# Designing a nanobody against a MoaD/ThiS family protein

The target was a MoaD/ThiS family protein from Euzebya, and the site was a surface of helices and adjoining loops. Every structure and effect on binding described here came from computation rather than experiment.

Target sequence: MASTTVRLPGVLRPAIGGVREVSVNGTTVREAVEDLCRQHPTLTVRLFDEDGHLRRHVLCVHNGATTRLDDELALADGDELAILPAVSGG

Starting nanobody (VHH) sequence: EVQLVESGGGLVQPGGSLRLSCAASGRTFSILAMGWFRQAPGQEREFVALIAWATDTADYSDSAKGRFTISRDNAKNTVYLQMNSLKPEDTGVYFCAAVAYDGAIRYYWGQGTQVTVSS

Predicted starting complex, target first:
Amino acid sequence: MASTTVRLPGVLRPAIGGVREVSVNGTTVREAVEDLCRQHPTLTVRLFDEDGHLRRHVLCVHNGATTRLDDELALADGDELAILPAVSGG
Amino acid sequence: EVQLVESGGGLVQPGGSLRLSCAASGRTFSILAMGWFRQAPGQEREFVALIAWATDTADYSDSAKGRFTISRDNAKNTVYLQMNSLKPEDTGVYFCAAVAYDGAIRYYWGQGTQVTVSS
């Protein structure tokens, strides 16, 4: 089972008691974020829209490359995924 | 399937308070969190508050922080929203939501309860 470390931006940490990193399982970004939200359900509204899809305006850094969270990239064991803070641009 | 029934809405003057309740039934063992969204006429539905079902961890929108308090009673499968210092801008239909996991993350919604803040 693939294990990924998810790093959370400061704006999301209060929703889960200040936790900065969470270890998750999943072979895709979607599976990893679902596991994150199973562990910390209050994050769900920040990461999934009302239809259950990953929010398309959330960015992340996957192994050093910036991408959209909803691109559903494949994950390998030991990967790192940093969720970036939302940027308000009106 | 999870069914949600809201209650507690009504008409209140600015500065007043209301307490909303939402009871869940059905496959409630799959619930990870419950909470509230609202929708004003002509607006998209917006997040208000969410509380984890296994812990007391809660998250609030910026507009709710400091004025609204979410709480839960797991024995009754019920979530509450205490709304204080109400403003006309809080007017809308308040929907109970449940976040569940049964192979995938999924939202369940109630029918909504009207909250009107007006003199």

Numbering runs sequentially along each chain rather than by an antibody scheme, and residues belong to the binder unless marked as the target's.

The target's helices presented nonpolar surface at A15, P41 and V45, threonines at T42 and T44, and charges at E34, R38 and R46. A target loop added F48 and E50. The starting nanobody met this site with all three binding loops, CDR1 to CDR3, and part of its framework. It served as the first working design.

## 1. Y101E

The Y101E variant was predicted to perform worse against the target than the working design. In CDR3, Y101 had rested against target R38, and glutamate kept that contact while adding a salt bridge. However, L32 lost target R38, and I105 lost both its backbone hydrogen bond to target E34 and its packing with target F48. These losses may have outweighed the new charge pair.

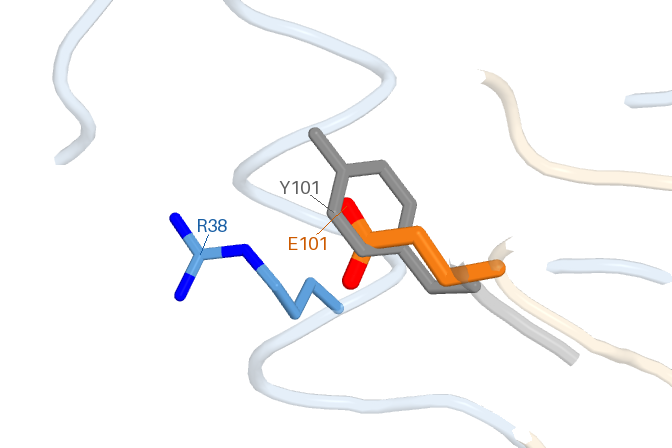
Y101E beside target R38, with the old side chain in gray, the new one in orange and the target in blue. These views use one predicted model apiece and draw its polar contacts as dashes; a bond that most other predictions lack is treated as absent in the text.

## 2. L50G and D59T

Checked computationally, L50G with D59T looked like a large downgrade. In CDR2, L50 had covered target T42 and V45, while D59 had touched target A15 and formed a salt bridge with target R46. The variant could not be placed reliably on the target. Removing a hydrophobic side chain and a charge together plausibly left CDR2 with too little grip.

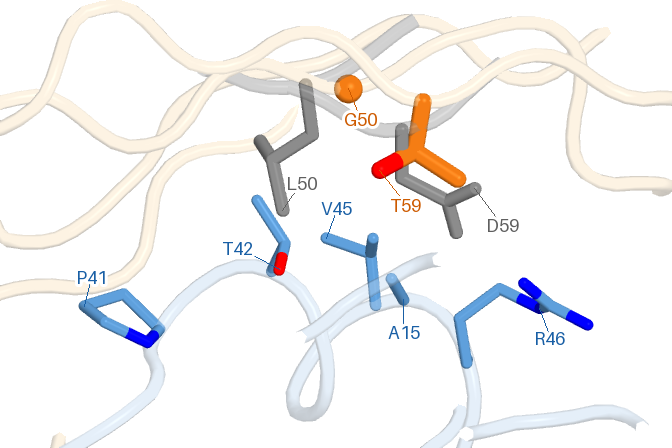
L50G and D59T with target A15, P41, T42, V45 and R46.

## 3. I51L and D59N

I51L with D59N made for a worse predicted binder. In CDR2, I51 had only grazed target T42, and leucine made no lasting contact. Asparagine at 59, similar to aspartate in shape but neutral, lay against target T42 without the salt bridge to target R46. The Y60 backbone also lost its hydrogen bond to that arginine, making position 59 the likelier cause.

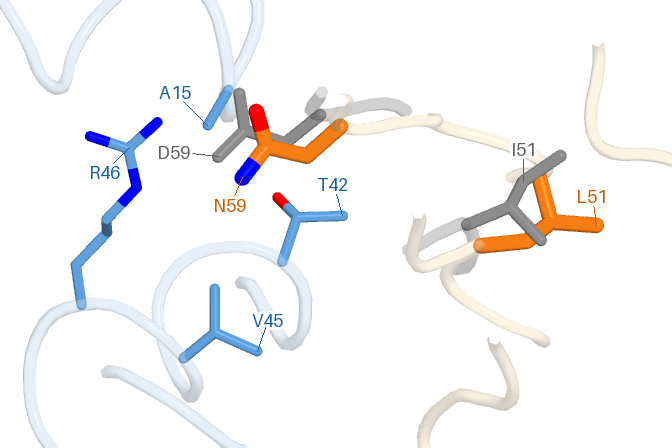
I51L and D59N with target A15, T42, V45 and R46.

## 4. A58T and Y101L

For this binder, A58T with Y101L helped predicted binding. T58 stayed at the fringe of the CDR2 interface, while leucine at 101 lay against target E34 instead of R38. L32 gained target C37, T57 gained target T42, and I105 exchanged target E34 for G52, although framework R45 lost its salt bridge to target E50. The smaller leucine may have let the loops settle differently, but neither mutation was tested alone. Both entered the working design.

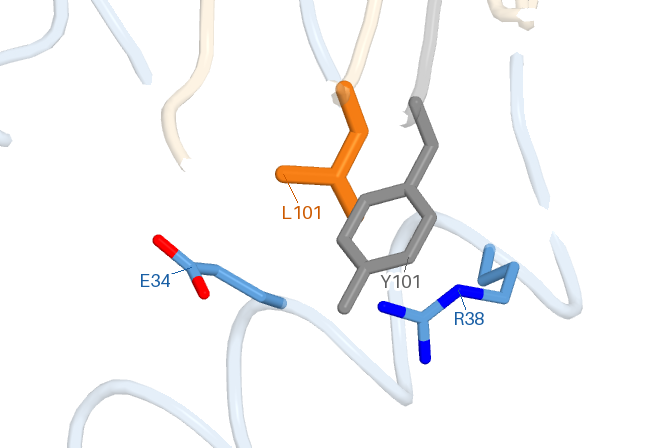
Y101L with target E34 and R38.

## 5. L32G and D59N

The variant with L32G and D59N was predicted to perform far worse than the working design. In CDR1, L32 had nestled among target C37, R38 and P41, whereas glycine merely brushed the proline. N59 hydrogen-bonded to target R46 and the backbone of target T42. Those bonds apparently could not make up for the missing leucine and salt bridge.

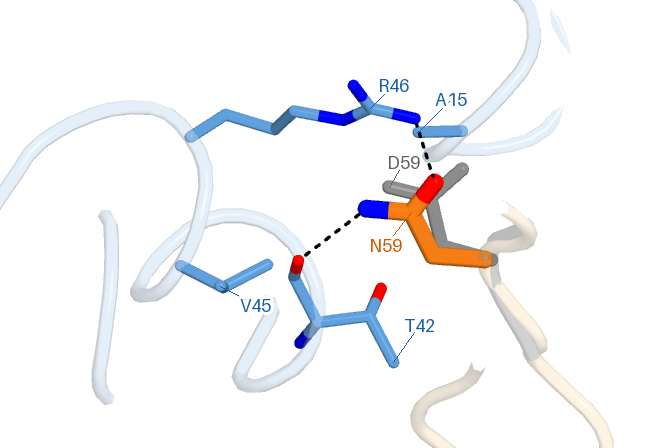
D59N with target A15, T42, V45 and R46.

## 6. F29D and L101Y

In the modelling, F29D with L101Y looked like a downgrade. Position 29 in CDR1 had no stable target contact with either side chain. The restored tyrosine packed against and hydrogen-bonded to target R38, but L32 lost target C37 and I105 lost target G52. This fitted a preference for leucine at 101, although replacing F29 could also have disturbed the shape of CDR1.

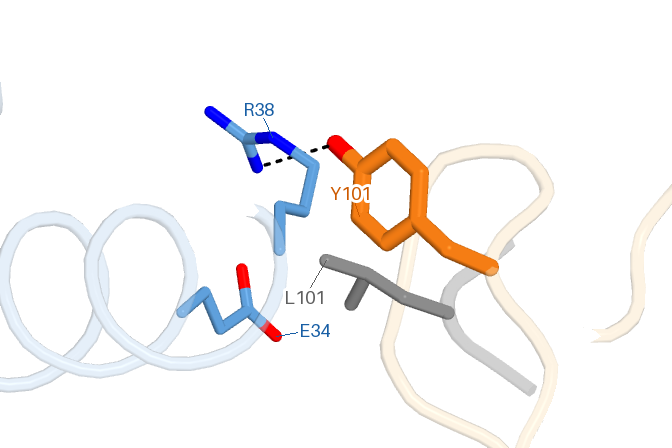
L101Y with target E34 and R38.

## 7. L32R and L101F

L32R with L101F made for a far worse predicted binder. Arginine at 32 retained only target P41, while phenylalanine at 101 left target E34 and took over target C37 and R38. In CDR2, A52 lost target P41, and T57 and D59 lost target T42. Crowding, or a positive charge near target R38, may have shifted the binder.

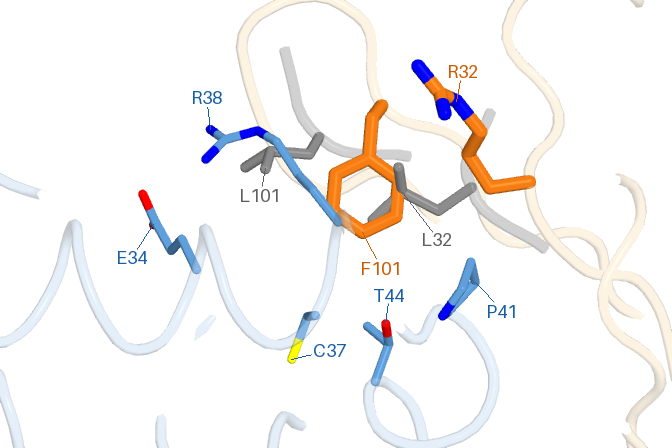
L32R and L101F with target E34, C37, R38, P41 and T44.

## 8. T57L and D59W

T57L with D59W greatly hindered predicted binding. Both larger CDR2 side chains found nonpolar surface: leucine added target A15 and I16, and tryptophan lay against target A15, V45 and R46. Yet target R46 lost its salt bridge and its hydrogen bond to the Y60 backbone. Extra hydrophobic contact seemed a poor substitute for these polar interactions.

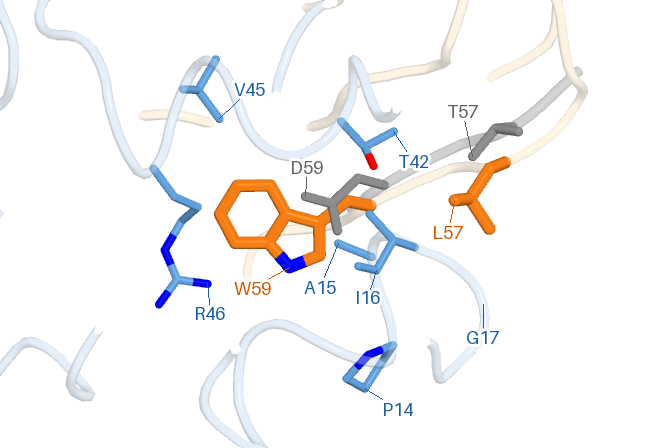
T57L and D59W with target P14, A15, I16, G17, T42, V45 and R46.

## 9. L50V and Y107H

The variant with L50V and Y107H was computed to perform far worse than the working design. In CDR3, Y107 had spanned target V45, F48, D49 and E50, hydrogen-bonding to target R55 and the backbone of target F48. No dependable binding arrangement emerged for the variant. Histidine lacks tyrosine's reach and hydroxyl, and valine may have been too short to replace L50 over target T42 and V45.

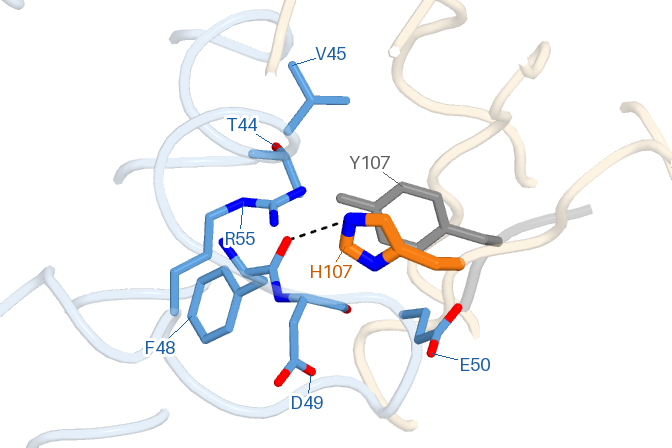
Y107H with target T44, V45, F48, D49, E50 and R55.

## 10. M34I and A54G

Checked computationally, M34I with A54G looked like an upgrade. Neither position 34 in CDR1 nor position 54 in CDR2 consistently touched the target, before or after, so the contacts did not explain the gain. An effect on internal packing or loop shape was possible. Both mutations were carried forward.

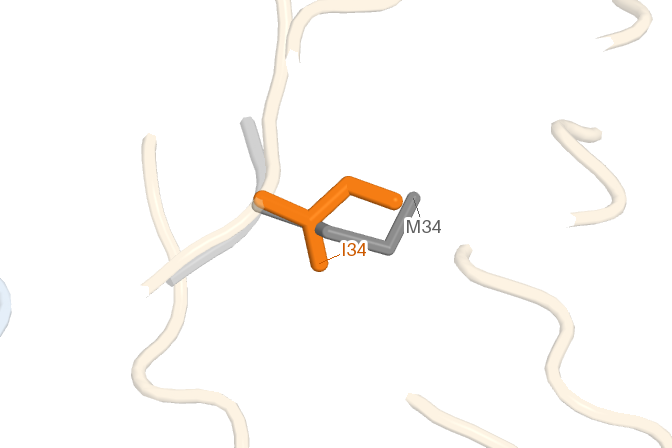
M34I, with no target residue near enough to be drawn.

## 11. T55G

T55G made for a better predicted binder and joined the working design. This CDR2 position made no lasting target contact with either residue. Elsewhere, I105 lost target T44, and Y107 picked up packing with target F48, a contact that came and went between models. Glycine allows backbone angles that threonine disfavors, so it may have eased the CDR2 turn.

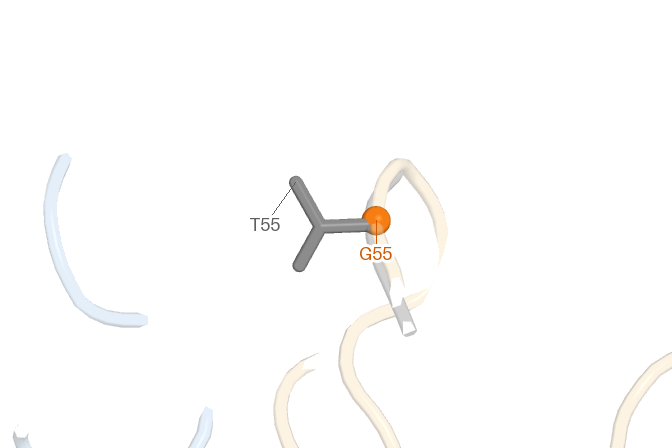
T55G, with no target residue close enough to appear.

## 12. T58F and Y107K

For this binder, T58F with Y107K severely hindered predicted binding. T58 had only skimmed target A15 and T42, whereas Y107 had lain along the target loop around F48. The modelled complex was too uncertain to assign new contacts. Replacing an aromatic ring with a flexible, charged chain was the likelier problem, though the bulk of F58 could have contributed.

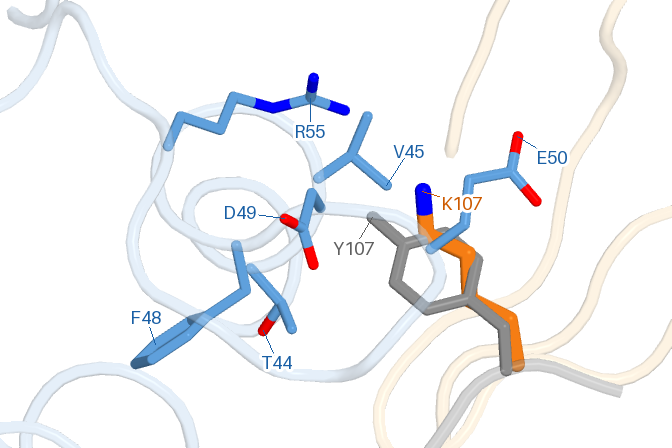
Y107K with target T44, V45, F48, D49, E50 and R55.

## 13. D59V

The D59V variant was predicted to perform worse than the working design. Valine kept the contact with target T42 but could not form a salt bridge with target R46. Framework F47 also lost target V45, and Y107 lost its packing with target F48. As a lone mutation, this was the clearest evidence for aspartate at 59, probably because of its charge.

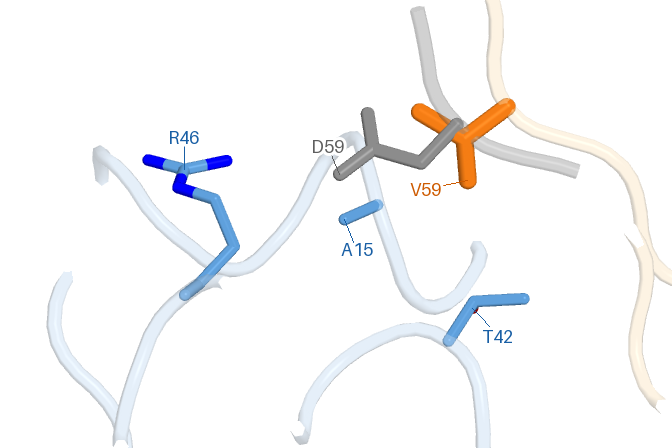
D59V with target A15, T42 and R46.

## 14. L32H

In the modelling, L32H looked like a large downgrade. L32 by now lay against target C37, R38 and T44. Histidine instead touched target P41 and T44 and hydrogen-bonded to the latter, while I105 and Y107 lost packing with target G52 and F48, respectively. Leucine's nonpolar fit appeared to be worth more than the new hydrogen bond.

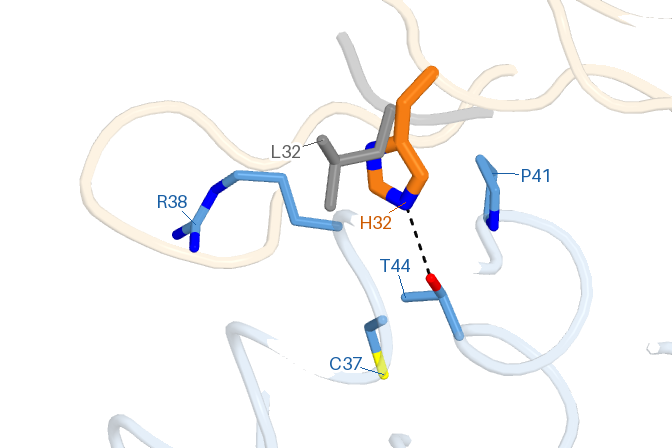
L32H with target C37, R38, P41 and T44.

## 15. D59G and L101F

D59G with L101F made for a far worse predicted binder. Glycine gave up target T42 and the salt bridge to target R46. Phenylalanine kept target E34 and added target R38, but L32 lost target C37, and framework F37 and F47 both lost target V45. The disruption thus spread beyond the mutated positions, and each mutation's share remained unknown.

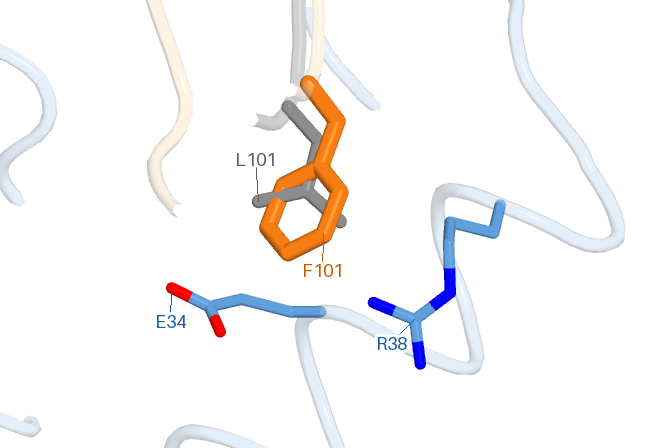
L101F with target E34 and R38.

## 16. L32N and Y107N

L32N with Y107N strongly hindered predicted binding. Small polar amides replaced the leucine against target C37, R38 and T44 and the tyrosine along the target loop. No trustworthy placement was found, plausibly because the binder had lost packing in CDR1 and CDR3 at once.

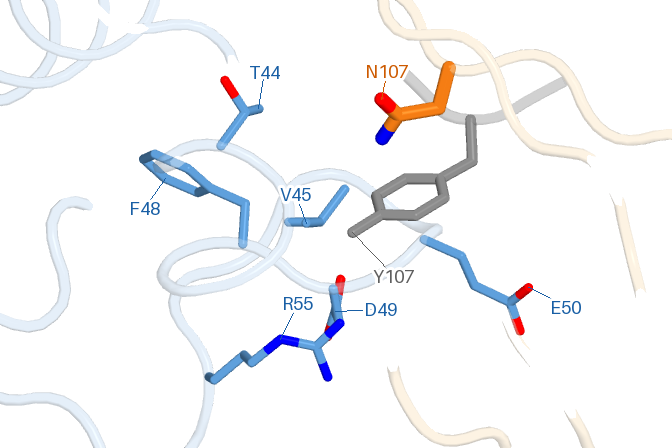
Y107N with target T44, V45, F48, D49, E50 and R55.

## 17. L50T and T57I

The variant with L50T and T57I was expected to perform worse than the working design. Threonine at 50 still reached target T42 and V45, although it offers less nonpolar surface than leucine. Isoleucine at 57 only brushed target A15 and T42, and D59 shifted its packing from target T42 to A15. A looser fit around that threonine could have explained the decline.

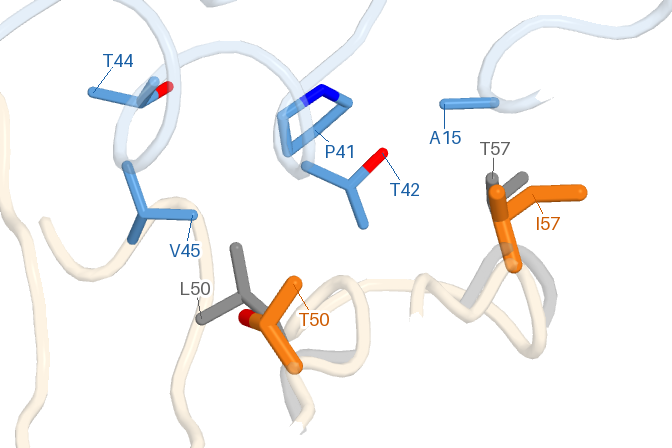
L50T and T57I with target A15, P41, T42, T44 and V45.

## 18. L101G and Y107D

Checked computationally, L101G with Y107D looked like a large downgrade. The variant's position on the target was uncertain. Glycine removed the side chain that had met target E34, and aspartate put a negative charge where tyrosine had lain beside target D49 and E50. Lost packing and charge repulsion were both plausible causes.

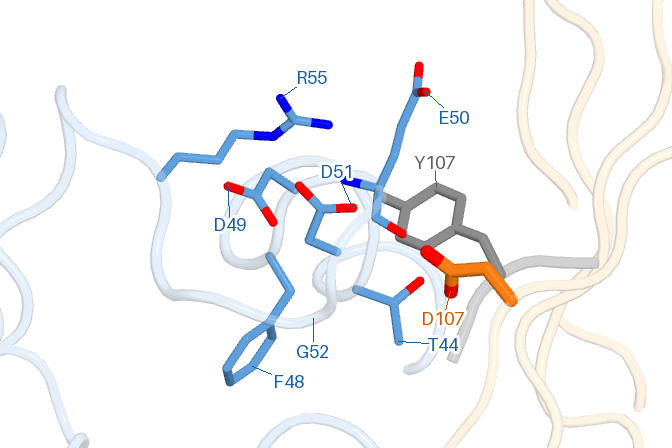
Y107D, laid onto the earlier design's pose, with target T44, F48, D49, E50, D51, G52 and R55.

## What the target wanted from a binder

The best design was variant 11, which carried M34I, A54G, T55G, A58T and Y101L. It was predicted to bind far better than the start, with a confidently modelled interface.

Final sequence: EVQLVESGGGLVQPGGSLRLSCAASGRTFSILAIGWFRQAPGQEREFVALIAWGGDTTDYSDSAKGRFTISRDNAKNTVYLQMNSLKPEDTGVYFCAAVALDGAIRYYWGQGTQVTVSS

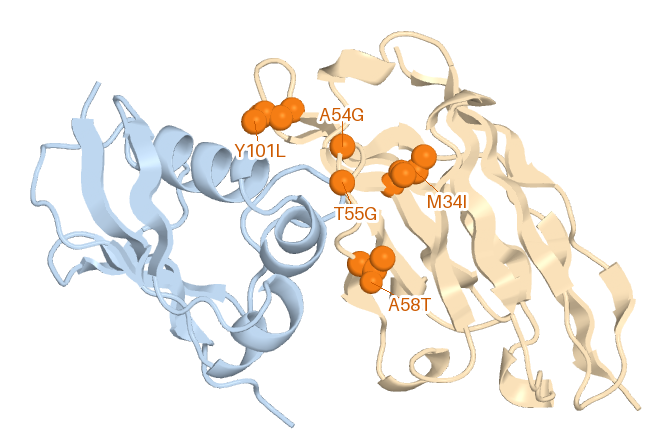
The whole final complex, with the target in pale blue, the binder in pale orange and side chains that differ from the start as orange spheres.

The predictions favored a largely nonpolar center, with F37, F47 and L50 around target V45, A33 and A52 against target P41, and V99 against target T44. Single mutations supported leucine at 32, fitted against target C37, R38 and T44, and aspartate at 59, paired with target R46.

Paired mutations gave less direct support for leucine at 50 and 101, threonine at 57 beside target T42, and tyrosine at 107, which both packed along the target loop and hydrogen-bonded to it. Away from the contacts, glycine was favored at 55, and at 54 in company with I34.

The predictions argued against removing the charge at 59, putting tiny, polar or charged residues at 32, shortening L50, or replacing Y107. They also warned against trading existing packing for a new salt bridge or hydrogen bond.